# Side-chain preferences of a minibinder against an integron gene cassette protein

The starting design was a 93-residue minibinder that rested a long loop and several strands against its target, an integron gene cassette protein.

Target sequence: MKKTFALTHEKKAPARLVDAIKNELKKYLKRERAKALPNDVDFWDFACRFGADEASAKPLHLAEMNAALDQAEATGWTSCYIEIIAKPGHRSTKG

Starting binder sequence: GRNVEDIKLIKIEKIEYEELEEVPPGVPRVKKRYFVEVKDGYVEIYFFKNGSANVSLELKDGFDFEKSFKDAKKLDAEEMFKLFLEELKKELQ

The predicted pose of the binder on its target:
Amino acid sequence: MKKTFALTHEKKAPARLVDAIKNELKKYLKRERAKALPNDVDFWDFACRFGADEASAKPLHLAEMNAALDQAEATGWTSCYIEIIAKPGHRSTKG
Amino acid sequence: GRNVEDIKLIKIEKIEYEELEEVPPGVPRVKKRYFVEVKDGYVEIYFFKNGSANVSLELKDGFDFEKSFKDAKKLDAEEMFKLFLEELKKELQ
């Protein structure tokens, strides 16, 4: 996923928009996690970026995303860019 | 309904933490990450540097449950998992 979301609306509170974004991300992640795992891959992990726009987006962990959205709303951002790209996940089980 | 006893712990594994660039102020940063294999699904545990945690369950049948914990500084991954299952049990009642 590489998508820009509006954080302002004529009739919806920003908090409602943030909740809708969180739900959209949850649905997207469910679909990606359900995809078949290639050989030598233990689970689907994700590389994420977040910012006011694509040019200024910075890396973060997926688990940091909800707090980042809440912070963007509290700060008064009018839009945000979210990037979530599936990547191979590996467990530390060889020990 | 679903029983919490059906969510049986198989294995807890620490996932290597990769240092990431600074994010906006006020965003709690991940300190430790664990993957928990359970029957027919998995649980992810994130401990944050501010002492909080987030735990999420996803089962193959599509059931999911997520809970945030304000104070998890004293908990290891197995203790966090057990506390999470107690919260899930409350949700299912």

The binder's loop covered target P59, L60 and H61 and the helix bearing E64. On its strands, E13, F35 and E37 surrounded target R91, while Y46 and F48 met target A63. All structures were predicted, and every statement about binding derives from them, without experimental measurement.

## 1. V30W

The loop edit V30W was predicted to impair binding. Valine had lain against target H61 and E64, with a backbone hydrogen bond to E64. The candidate could not be placed reliably, perhaps because tryptophan was too bulky, and the starting design remained the baseline.

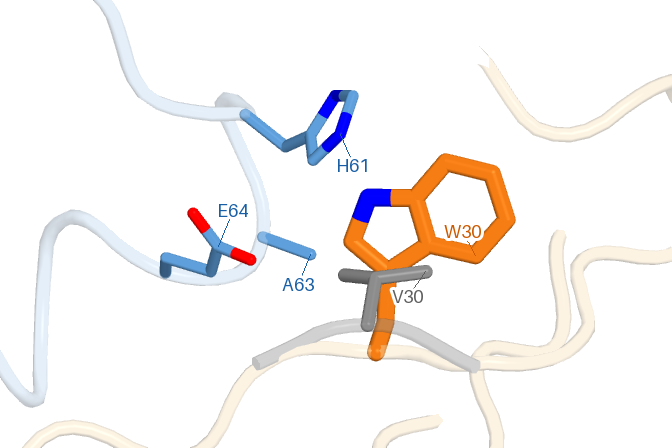
V30W, with the old side chain in gray, the new one in orange, and target H61, A63 and E64 in blue. Each close-up shows one of several predicted models, with close polar atoms joined by dashes; a bond that most other predictions lack is treated as absent in the text.

## 2. E37W+F48I

Together, E37W+F48I were predicted to impair binding severely and were dropped. These strand edits removed the carboxylate paired with target R91 and the ring resting on target A63. No dependable complex emerged, and neither edit could be blamed individually.

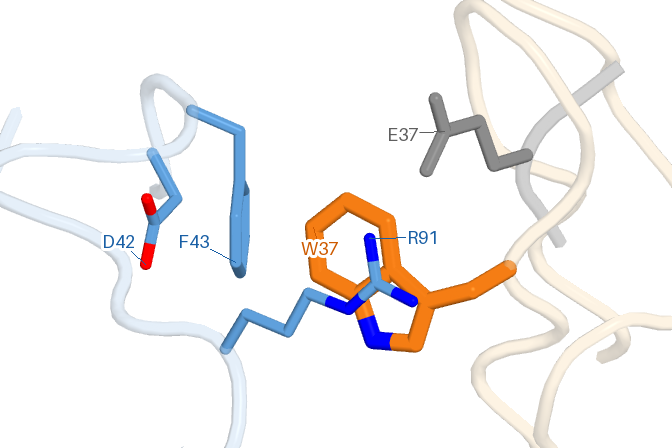
E37W beside target D42, F43 and R91.

## 3. G62Q

G62Q left predicted binding essentially unchanged, and the baseline kept glycine. Both residues hydrogen-bonded to target K30 through the backbone of the fifth strand, which may explain why adding a side chain mattered little.

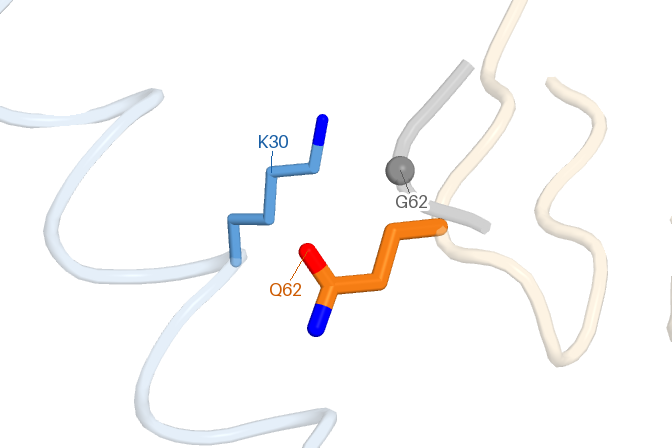
G62Q with target K30.

## 4. V30L

V30L was predicted to improve binding and entered the baseline. Leucine retained the contact with target H61 and the backbone bond to E64, although binder positions 29 and 30 stopped packing against E64, and binder E37 lost its salt bridge to target R91. These contacts did not explain the gain.

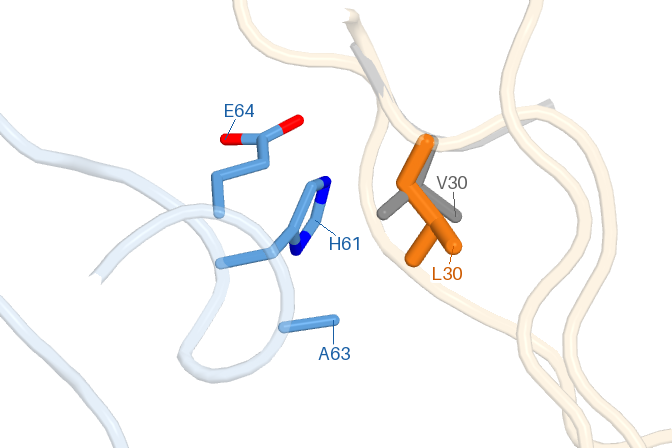
V30L near target H61, A63 and E64.

## 5. P24I

Predicted binding improved with P24I, which was carried forward. The loop proline had only grazed target F50 and A68, whereas isoleucine settled against target L60, plausibly burying more nonpolar surface. Binder E13 also gained a hydrogen bond to target T93.

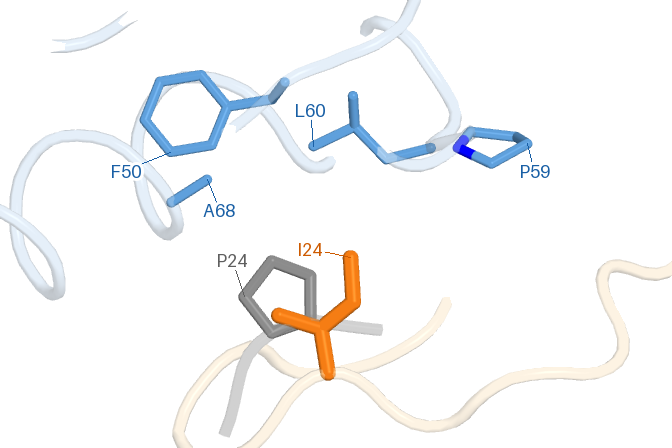
P24I among target F50, P59, L60 and A68.

## 6. L30V+R33K

The pair L30V+R33K was predicted to impair binding and was not kept. Valine restored packing against target E64, and lysine preserved the second strand's salt bridge to target D45. Elsewhere, binder V23 and I24 gained contacts, while E13, I15 and E22 lost theirs with target T93, R91 and K58, respectively. The edits' effects could not be separated.

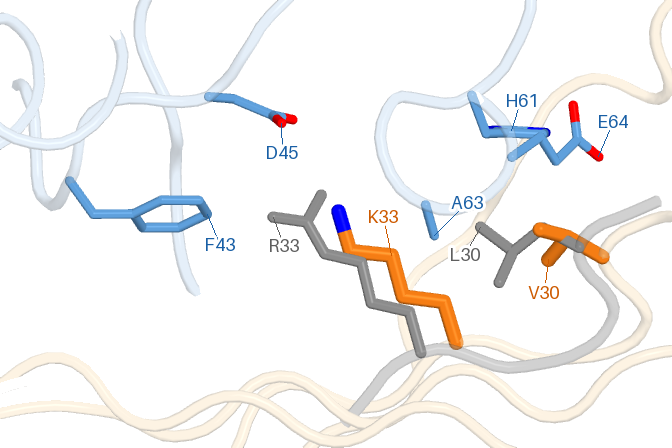
L30V+R33K with target F43, D45, H61, A63 and E64.

## 7. I15D

I15D impaired predicted binding, so isoleucine stayed. At the start of the loop it had leaned on target R91; aspartate formed a salt bridge there and touched target F43, while binder E13 lost its bond to target T93. The new charge pair may not have repaid the cost of desolvating a carboxylate.

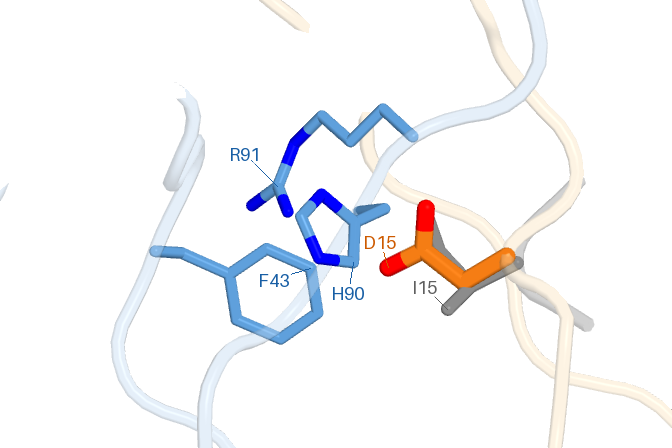
I15D beside target F43, H90 and R91.

## 8. L20V+F48H

The candidate L20V+F48H was predicted to impair binding greatly and was discarded. The shorter valine reached target P59 and L60 but not H61, which also lost its contacts with binder Y17 and E18, though it gained one with binder R33. Histidine scarcely reached target A63. Either loss of packing could have contributed.

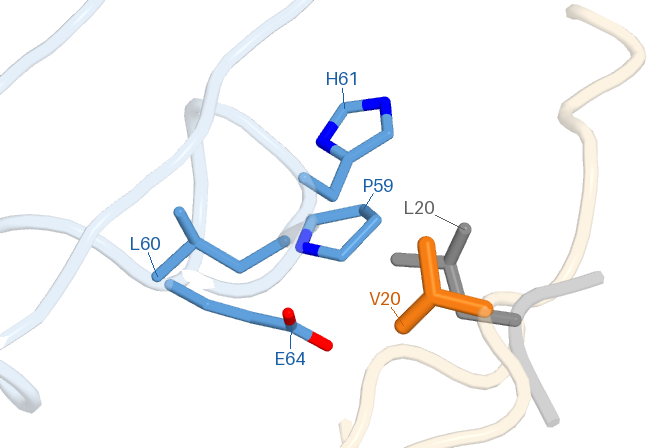
L20V with target P59, L60, H61 and E64.

## 9. L20Y+L30V

L20Y+L30V was predicted to improve binding and became the baseline. Tyrosine spanned target P59, L60 and H61 as leucine had, and valine again met target E64. Binder V23 reached target F50, and binder E13 bonded to the backbone of target S92. An aromatic ring may suit the proline and histidine, but tyrosine was never tested alone.

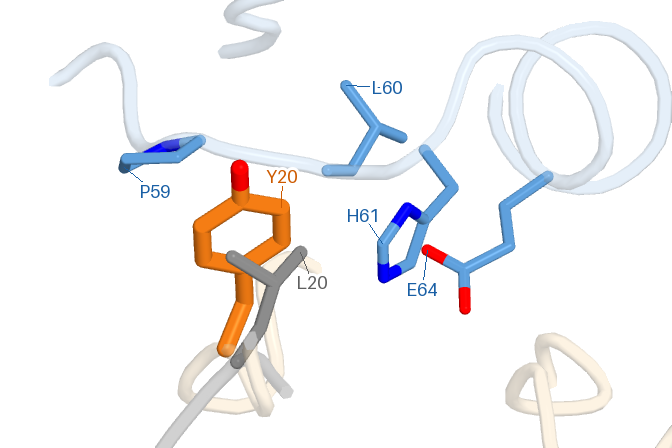
L20Y with target P59, L60, H61 and E64.

## 10. Y20R

With Y20R, predicted binding was sharply impaired, and tyrosine was retained. Arginine formed a salt bridge with target E64, as did binder E22 with target K58. However, target H61 lost both its contact with position 20 and its bond to the binder's E18 backbone, suggesting that holding H61 mattered more than adding charge pairs.

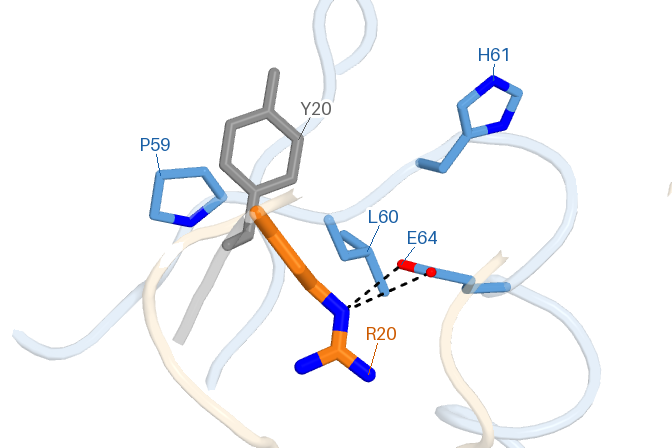
Y20R near target P59, L60, H61 and E64.

## 11. I24H+Y46I

Combining I24H+Y46I was predicted to impair binding heavily, leaving the baseline intact. Binder I24 had by now nestled among target A68, Q71, A72 and W77. Histidine instead lay against target F50, K58 and L60, bonding to the K58 and P59 backbone, while isoleucine at 46 still touched target A63. Vacating the largely nonpolar site, losing the tyrosine ring, or both may have been responsible.

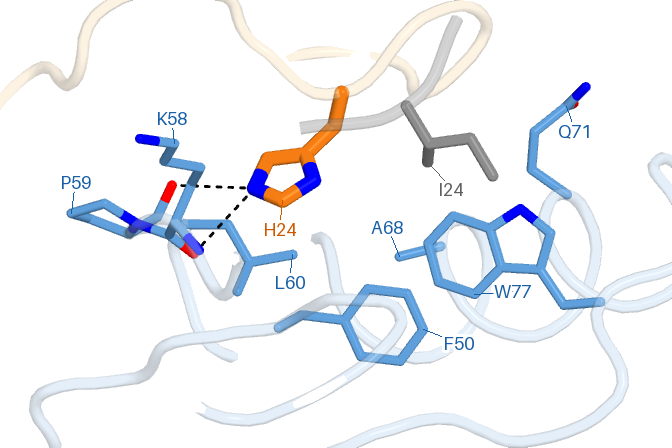
I24H among target F50, K58, P59, L60, A68, Q71 and W77.

## 12. N50D

N50D made no appreciable difference to predicted binding and was not adopted. Neither residue at this loop position engaged the target consistently, so the added charge probably had little to act on.

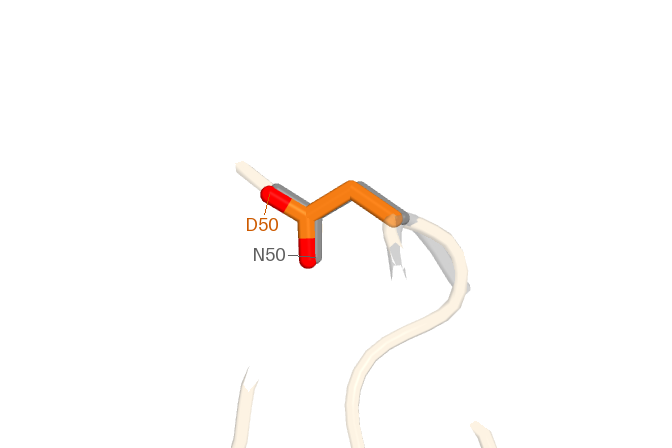
N50D, with no target residue near enough to be drawn.

## 13. K14E+E58H

The strand edits K14E+E58H were predicted to improve binding, and both joined the baseline. Position 14 kept its backbone bond to target S92. Histidine stayed against target R33 without glutamate's salt bridge, and binder D64 lost its bridge to target K30. The contacts offered no clear explanation, and neither edit was isolated.

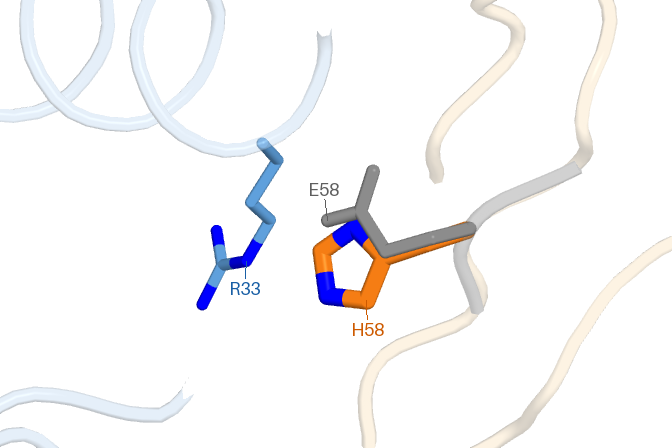
E58H beside target R33.

## 14. R33H+Y42M

Predicted binding was impaired by R33H+Y42M, and neither edit was kept. Histidine gave up binder R33's salt bridge to target D45 and found no lasting partner, while methionine replaced tyrosine against target F43. The missing bridge was a plausible cause, though the lost ring could also have mattered.

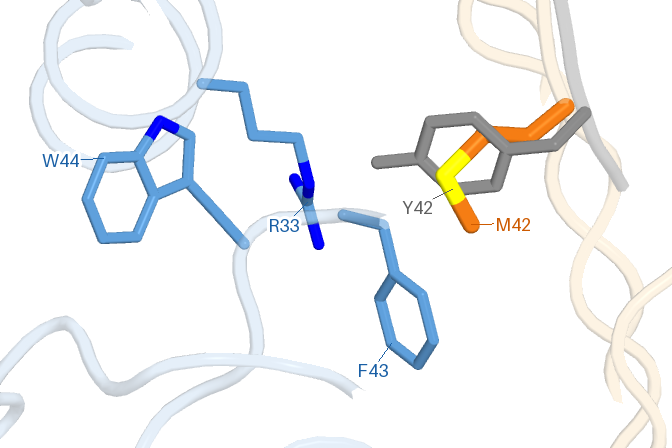
Y42M with target R33, F43 and W44.

## 15. F35E

F35E, on the second strand, was predicted to impair binding and was set aside. Phenylalanine had contacted target F43 and R91, whereas glutamate touched only F43. Binder E13 and E37 both lost their bridges to R91, suggesting that the ring had helped position that arginine.

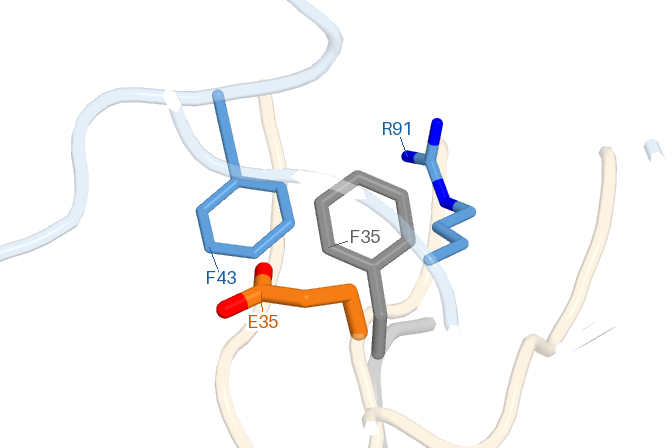
F35E beside target F43 and R91.

## 16. E44Q

E44Q was predicted to leave binding about the same, and the baseline stood. On the third strand, glutamate had paired with target R33 while lying near the like-charged target D45; glutamine merely brushed target R33 and F43. The lost attraction and relieved repulsion may have cancelled.

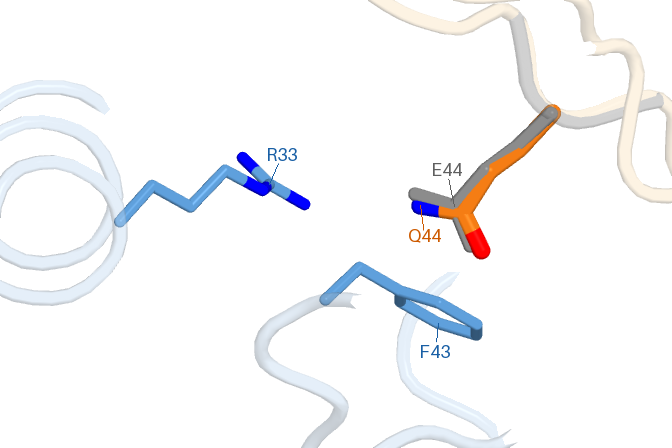
E44Q with target R33 and F43.

## The resulting design and the target's preferences

Candidate 13 was the best overall, with predicted binding greatly improved over the start. It carried L20Y+P24I+K14E+E58H, position 30 having returned to valine.

Final binder sequence: GRNVEDIKLIKIEEIEYEEYEEVIPGVPRVKKRYFVEVKDGYVEIYFFKNGSANVSLHLKDGFDFEKSFKDAKKLDAEEMFKLFLEELKKELQ

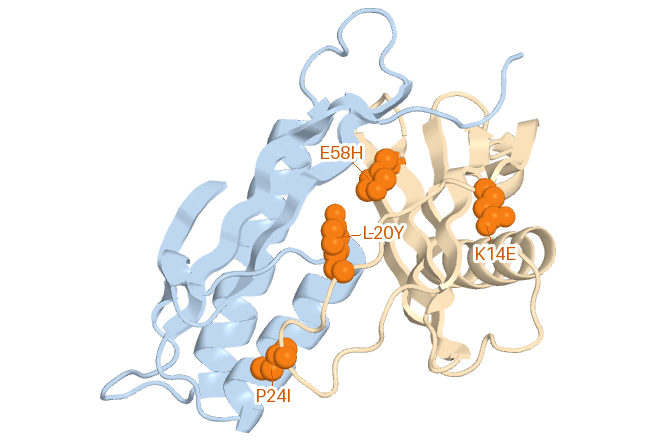
The final complex, with the target in pale blue, the binder in pale orange, and side chains differing from the start as orange spheres.

The predictions favored a binder loop that wrapped the target's P59, L60, H61 and adjoining helix with nonpolar or aromatic side chains. This meant tyrosine or leucine at 20 to reach H61, isoleucine at 24, and a medium aliphatic residue at 30, where leucine outperformed valine when compared alone. They disfavored arginine at 20, tryptophan at 30 and aspartate at 15, and a new salt bridge was no guarantee of improvement.

On the strands, they favored phenylalanine over glutamate at 35, alongside binder E13 and E37 around target R91. Evidence from paired edits, necessarily less certain, supported keeping E37, arginine at 33 opposite target D45, and aromatic rings at 42, 46 and 48 against target F43 and A63. Binder positions 44, 50 and 62 tolerated the single alternative tried at each.